Q: How can a small helical binder cover exposed hydrophobic side chains while accommodating the charges around them? That is the problem at this site on a VRR-NUC domain-containing protein from Pseudomonadota.

The target sequence: MNTEHIEAVLLMRAVTGAEIEWPELRWFFAVPNGGHRSKRVAAEMKAEGVRAGVSDYLFPVQRGGFVGLAIELKRIDGGRTSKEQRDFIAHLRSQGWRAEVCRGWEQAWAVLRDYLVADGCEMEEAA

The starting minibinder: GKKESLLRQLAYYKRNMIFLLNYIKGGLKSDDPEYSSPDAIADDIDVVIELIEKFSAVLKEYLQ

Predicted starting complex, target first:
């Protein structure tokens, strides 16, 4: 099991643990993309519409003037953003989304919490 | 430098182990089968084992 899986599990445990206090977090979800697959499984996923570059997590909840949040989750010790990932992030931003690249689950959780508490009428991102 | 980075990684994996062990402990007390089922707990324990392996690998590099 790789470091990205560990980060993903830890993030979702933090989210799940907070859902009682913040029910909107039930709308935070992982997009299945990437990872090692057999050729058969990879072909099936592509045929079903899986696309390269799509962010690892989406949160379609409006906050702080954004229509939603997208998170690309990277290992703490590596990982570069691919062209497909940069293109998707740029597209989301053009459509009124906040989109972030986060190294490790703690950074992603901090971004998600910041997003969650932002005022719906805020013109700028909370620090 | 490199040695400070490895120490930060050790601290990171330690925090992650503690967080997940506390989450597992909370799940053992829960009536919600999503948190308290043997399979859910076993899956989380597997992640703790992976964290221990990551911690050990970083420690080995630090001691070299």
């Amino acid at each position: 099991m790789n470091t990205e899986h560990i980060e993903a599990v830890l993030l979702m445990r933090a989210v799940t643990g907070a859902e009682i206090e913040w029910p909107e977090l039930r709308w935070f979800f992982a997009v299945p993309n990437g990872g090692h697959r057999s050729k058969r499984v990879a072909a099936e996923m592509k045929a079903e519409g899986v696309r390269a570059g799509v962010s690892d997590y989406l949160f379609p909840v409006q906050r702080g003037g954004f229509v939603g949040l997208a998170i690309e989750l990277k290992r703490i010790d590596g990982g570069r953003t691919s062209k497909e990932q940069r293109d998707f992030i740029a597209h989301l931003r053009s459509q009124g989304w906040r989109a972030e690249v986060c190294r490790g689950w703690e950074q992603a959780w901090a971004v998600l919490r910041d997003y969650l508490v932002a005022d719906g009428c805020e013109m700028e991102e909370a620090a | 430098g490199k040695k400070e980075s490895l120490l930060r990684q050790l601290a990171y994996y330690k925090r992650n182990m503690i967080f997940l062990l506390n989450y597992i402990k909370g799940g053992l007390k829960s009536d919600d089968p999503e948190y308290s089922s043997p399979d859910a707990i076993a899956d989380d324990i597997d992640v703790v084992i992976e964290l221990i392996e990551k911690f050990s690998a970083v420690l080995k590099e630090y001691l070299q």

A: Burying nonpolar surface is favorable, but polar groups stripped of water need new partners. All structures and binding effects discussed here come from computation rather than measurement.

Q: With the starting design as the incumbent, what do R15A, Y35H and L51I do?

A: Predicted binding is about the same, so the incumbent stays. The binder loses its salt bridge to target Glu106, while its loop residue His35 and second-helix Ile51 preserve contacts with target Thr16 and Ile6, respectively.

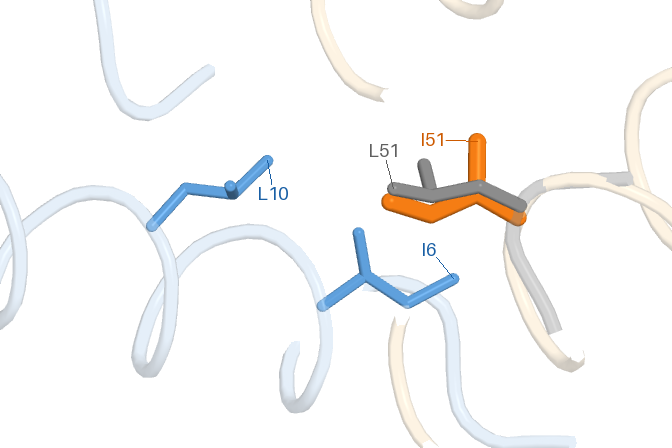
L51I beside target Ile6 and Leu10, with the old side chain gray, the new one orange and target residues blue. Dashes in these pictures mark polar contacts in a single prediction; the description keeps to bonds found in a majority of the models.

Q: What about R15N, F19Y and V47F?

A: This mutant underperforms in silico. In the incumbent, Phe19 lies against target Leu10, Arg13, Ala14 and Trp105, and binder Val47 meets target Val9. The mutant cannot be placed reliably, so the added hydroxyl, extra bulk and lost charge all remain suspects.

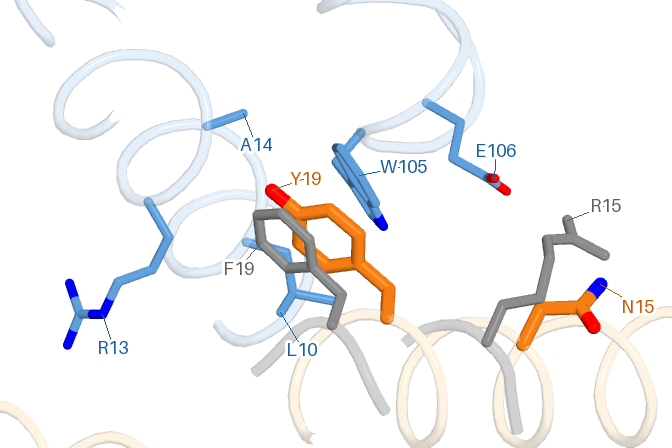
F19Y and R15N with target Leu10, Arg13, Ala14, Trp105 and Glu106.

Q: And Y12H with E50V?

A: Predicted binding is stronger, making this the incumbent. On the binder's first helix, His12 hydrogen-bonds to target Glu7 and Glu106, where tyrosine bonded only to Glu7. Binder Val50 still touches target Met1 but leaves Ile6. Bridging two carboxylates may help, though neither mutation is tested alone.

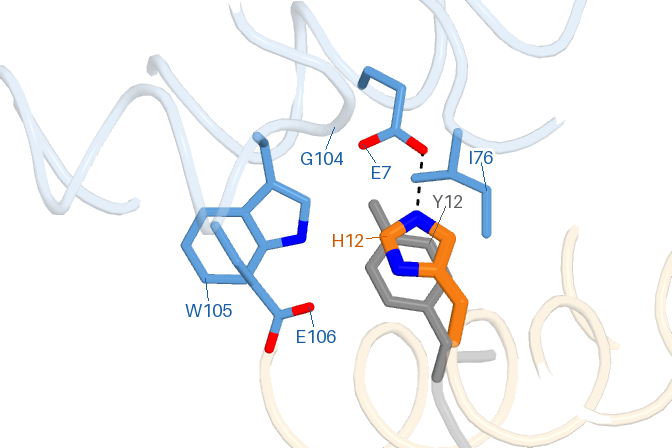
Y12H among target Glu7, Ile76, Trp105 and Glu106.

Q: How do H12Y and R15K fare?

A: They are predicted to diminish binding. Both binder residues that engage target Glu106 change together, and no dependable bound arrangement emerges. Lysine preserves the positive charge, so hydrogen-bond geometry may matter here.

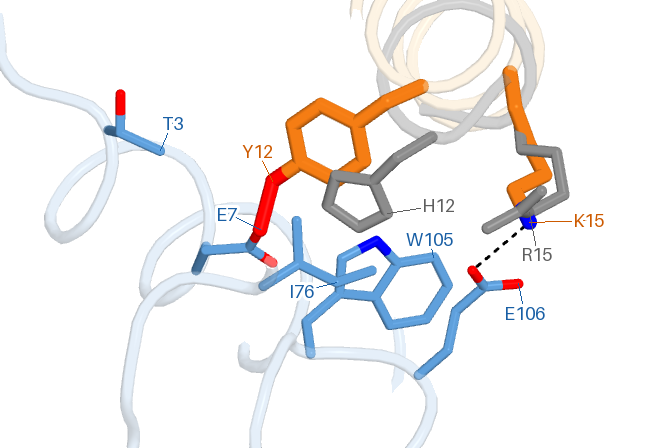
H12Y and R15K near target Glu7, Ile76 and Glu106.

Q: What happens with N16D, L20D and Y23K?

A: Predicted binding is far weaker. The incumbent's Asn16 and Leu20 cover target Leu10, and its Tyr23 rests against target Arg13. The mutant's placement is uncertain, but two carboxylates beside a leucine and a lysine beside an arginine are plausible mismatches.

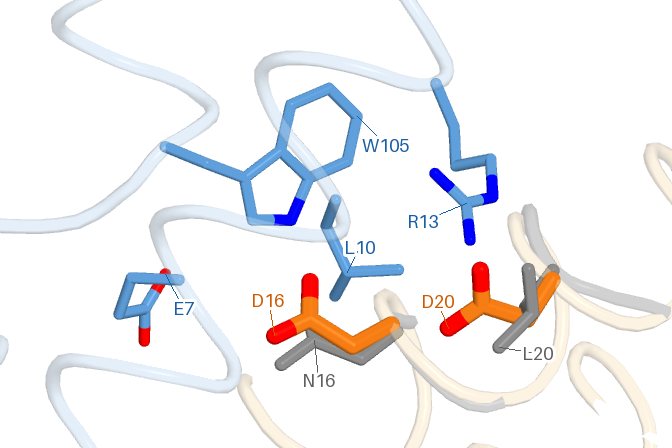
N16D and L20D laid onto the earlier design's pose, with target Glu7, Leu10, Arg13 and Trp105.

Q: What does L20M do alone?

A: It leaves predicted binding essentially unchanged and is not kept. The binder's longer methionine reaches target Arg13 as well as Leu10, while second-helix contacts are both gained and lost, perhaps evening things out.

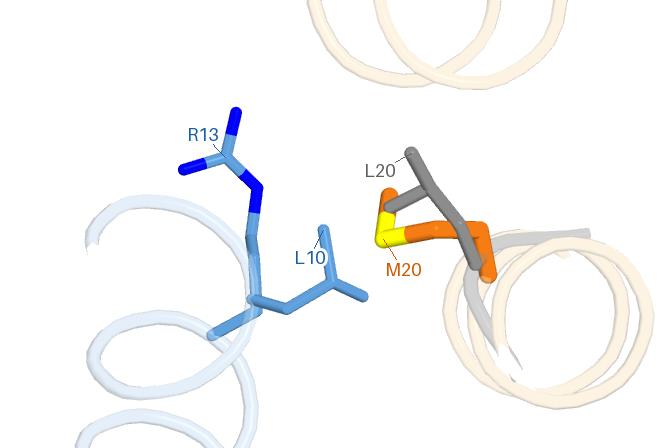
L20M beside target Leu10 and Arg13.

Q: How about R8H, Y13R and R15A?

A: This mutant is expected to be a weaker binder, and its bound position is unresolved. The incumbent's Arg8 and Tyr13 only graze target Ile76 and Thr3. R15A removes a salt bridge but was tolerated in another combination, so the cause is unclear.

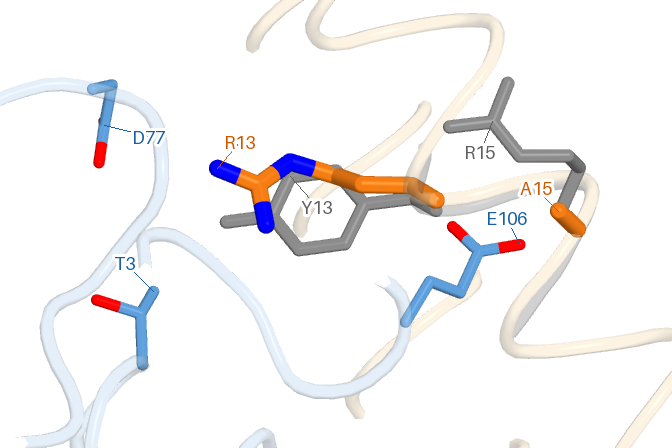
Y13R and R15A with target Thr3, Asp77 and Glu106.

Q: And Q9F?

A: It performs on a par with the incumbent in silico, so the binder keeps Gln9. The ring adds target Ile76 to the existing contact with target Asp77, a reminder that touching more surface need not help.

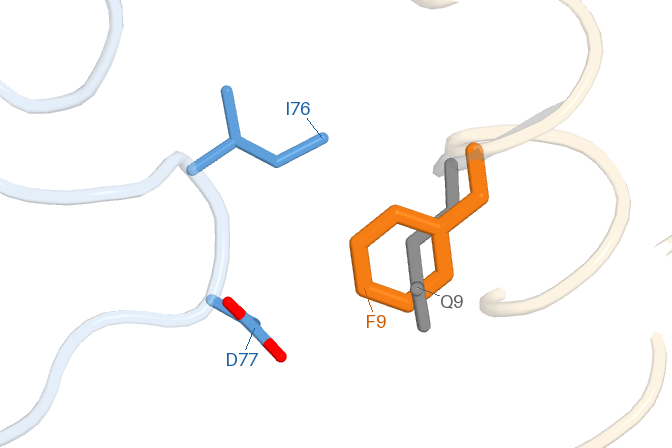
Q9F next to target Ile76 and Asp77.

Q: What follows from F19V and Y23R?

A: The pair is predicted to diminish binding sharply, leaving no trustworthy model of the complex. Valine is probably too short to fill the phenylalanine's place between target Leu10 and Trp105, and arginine may repel target Arg13. Their effects cannot be separated.

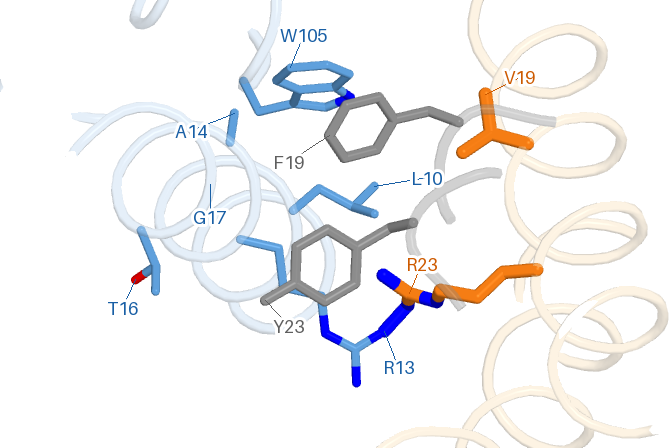
F19V and Y23R with target Leu10, Arg13, Ala14 and Trp105.

Q: What about N16S?

A: Predicted binding is much stronger, and this mutant becomes the incumbent. Serine keeps the hydrogen bond to target Trp105 using a shorter side chain. Binder Leu51 now reaches target Leu10, and binder Val50 shifts from target Met1 to Ile6. A small, neutral residue may let the helices settle closer.

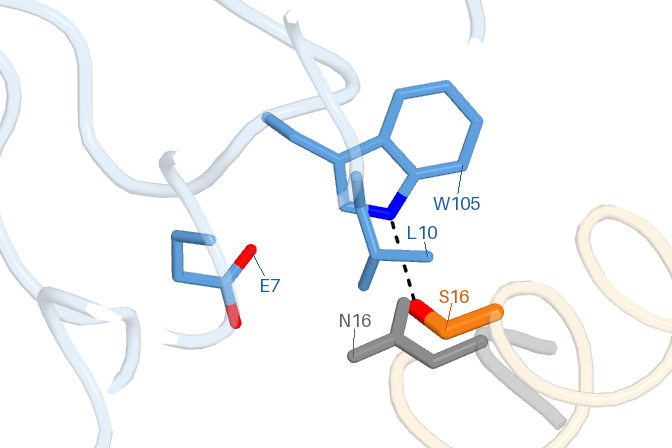
N16S among target Glu7, Leu10 and Trp105.

Q: How do Y23H, L51Y and K54Q compare?

A: Together they underperform in silico. Binder His23 still meets target Arg13, and binder Tyr51 adds a hydrogen bond to target Glu7. However, the binder's Gln54 loses target Ile6 and its Tyr35 loses target Thr16, which may outweigh the new bond.

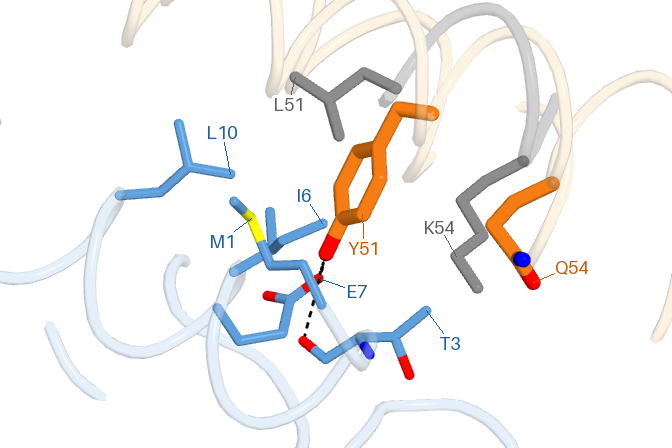
L51Y and K54Q with target Thr3, Ile6, Glu7 and Leu10.

Q: And L20M, Y35F and K54I?

A: This combination outperforms the incumbent in silico and replaces it. Binder Ile54 adds target Met1 to lysine's contacts with Thr3 and Ile6, plausibly suiting that largely nonpolar patch. The binder's Met20 gains target Arg13, and its Phe35 retains target Thr16. L20M alone made little difference earlier, but no single mutation can be credited.

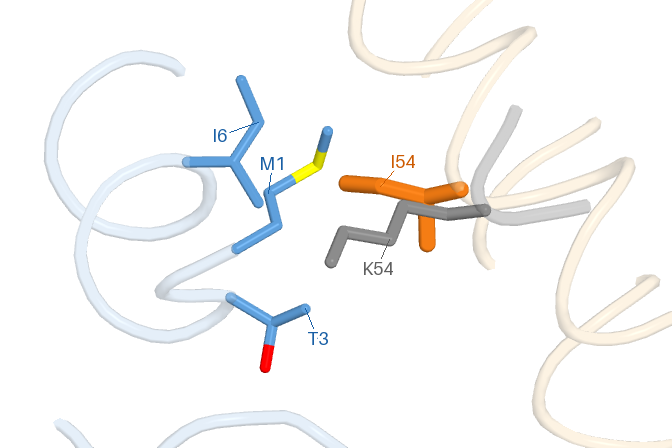
K54I beside target Met1, Thr3 and Ile6.

Q: What does S16R do?

A: The mutant is expected to be a far weaker binder. The incumbent's Ser16 nestles against target Leu10 and hydrogen-bonds to Trp105. With arginine, no reliable placement is found; a long, charged side chain probably cannot fit there.

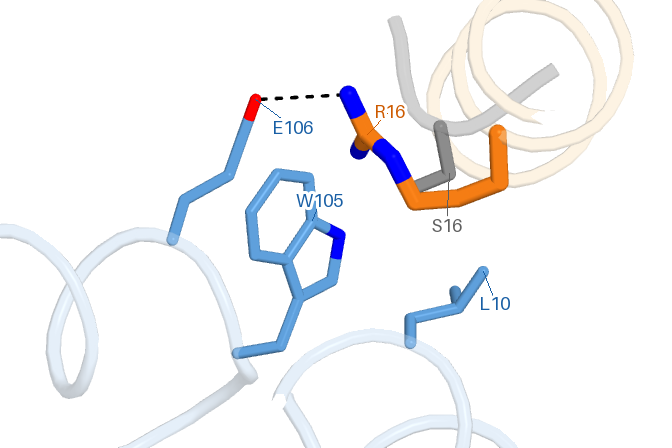
S16R with target Leu10, Trp105 and Glu106.

Q: What about D44E, on the second helix?

A: Predicted binding is weaker. Glutamate keeps the salt bridge to target Arg13 and adds packing against it, but binder Phe35 loses target Thr16. The extra methylene may shift the fit despite conserving charge.

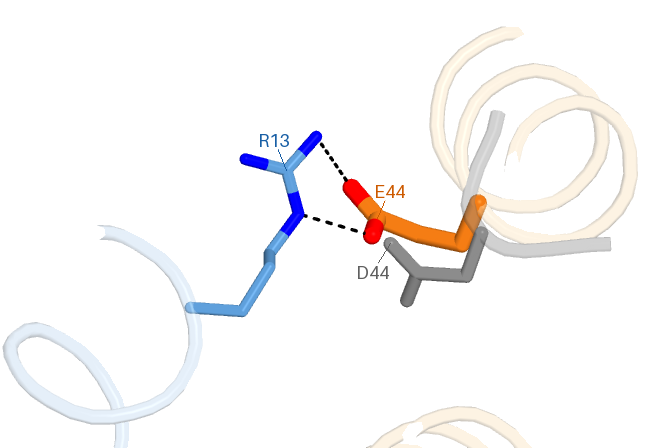
D44E beside target Arg13.

Q: How do Y13N, V50M and E53F fare?

A: They underperform in silico. Binder Asn13 gives up tyrosine's contact with target Ile76, while binder Met50 adds target His5 alongside Ile6. Binder Phe53 finds no lasting partner, where glutamate brushed target Met1. Lost aromatic packing is one possible cause.

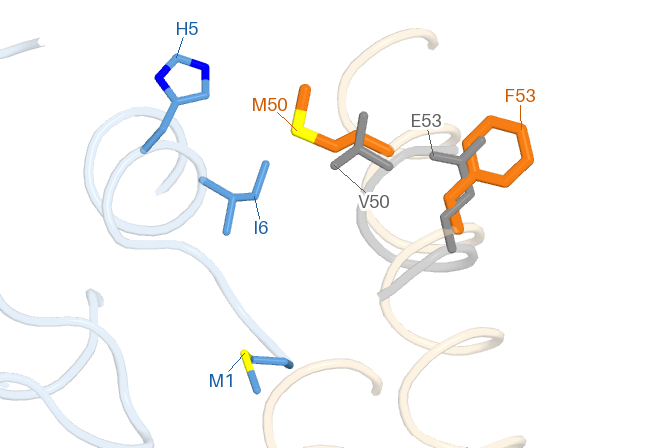
V50M and E53F near target Met1, His5 and Ile6.

Q: And H12Y, K14R and I54M?

A: These are predicted to diminish binding. Binder Tyr12 hydrogen-bonds to target Glu7 and the Trp105 backbone but lacks histidine's bond to Glu106. Binder Met54 loses target Met1, and binder position 14 makes no stable contact either way. Either loss could contribute.

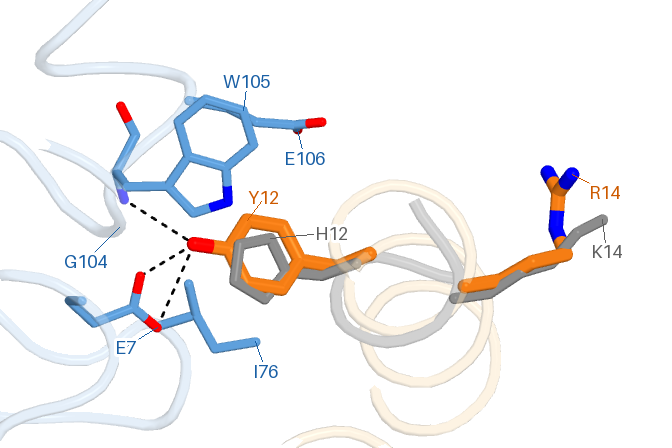
H12Y and K14R with target Glu7, Ile76, Trp105 and Glu106.

Q: What happens with Y23W?

A: A weaker binder is expected. Tryptophan extends from target Arg13 to Thr16 and Gly17, but binder Met20 loses its contact with that arginine. The larger ring may disturb neighboring packing.

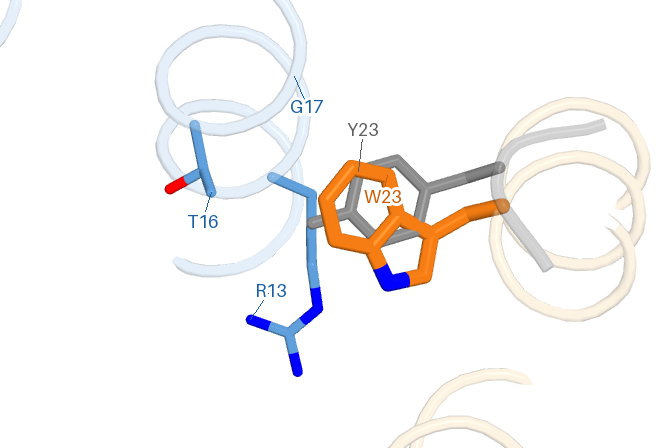
Y23W beside target Arg13, Thr16 and Gly17.

Q: And R15Y?

A: Predicted binding is weaker. Tyrosine lies against target Trp105 and Glu106, but this packing apparently does not make up for arginine's salt bridge to Glu106. Since an earlier mutant tolerated alanine here, the ring's fit may also matter.

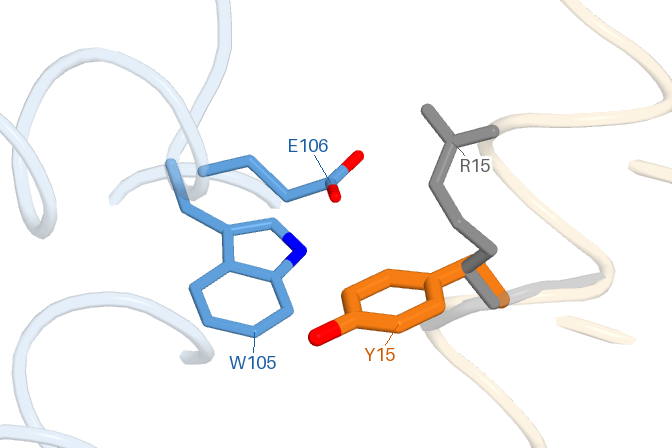
R15Y with target Trp105 and Glu106.

Q: Which design comes out best overall?

A: It carries Y12H, N16S, L20M, Y35F, E50V and K54I. Its predicted binding is far stronger than the starting design's, and its interface is modelled with confidence.

Its sequence: GKKESLLRQLAHYKRSMIFMLNYIKGGLKSDDPEFSSPDAIADDIDVVIVLIEIFSAVLKEYLQ

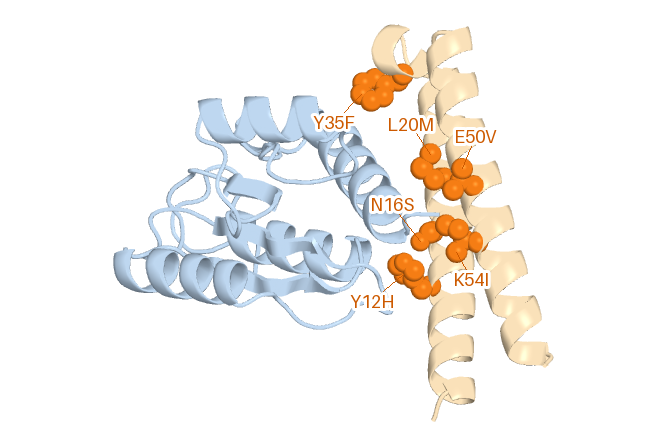
The whole final complex, with the target pale blue, the binder pale orange and side chains that differ from the start as orange spheres.

Q: What does this target want from a binder?

A: On the binder's first helix, the predictions most clearly favor small, neutral Ser16 bonding to target Trp105. Beside it, the binder's Phe19, Met20 or Leu20, and Tyr23 cover the surface around target Leu10 and Arg13. Polar partners meet the charges: binder His12 with target Glu7 and Glu106, binder Arg15 with target Glu106, and binder Asp44 with target Arg13. On the second helix, aliphatic Val50, Leu51 and Ile54 gather around target Ile6. Several of these preferences rest only on combined mutations.

The predictions disfavor arginine at binder position 16, tryptophan at 23, glutamate at 44 and tyrosine at 15. More tentatively, they argue against shrinking binder Phe19, placing acids over target Leu10 or bringing positive charge against target Arg13.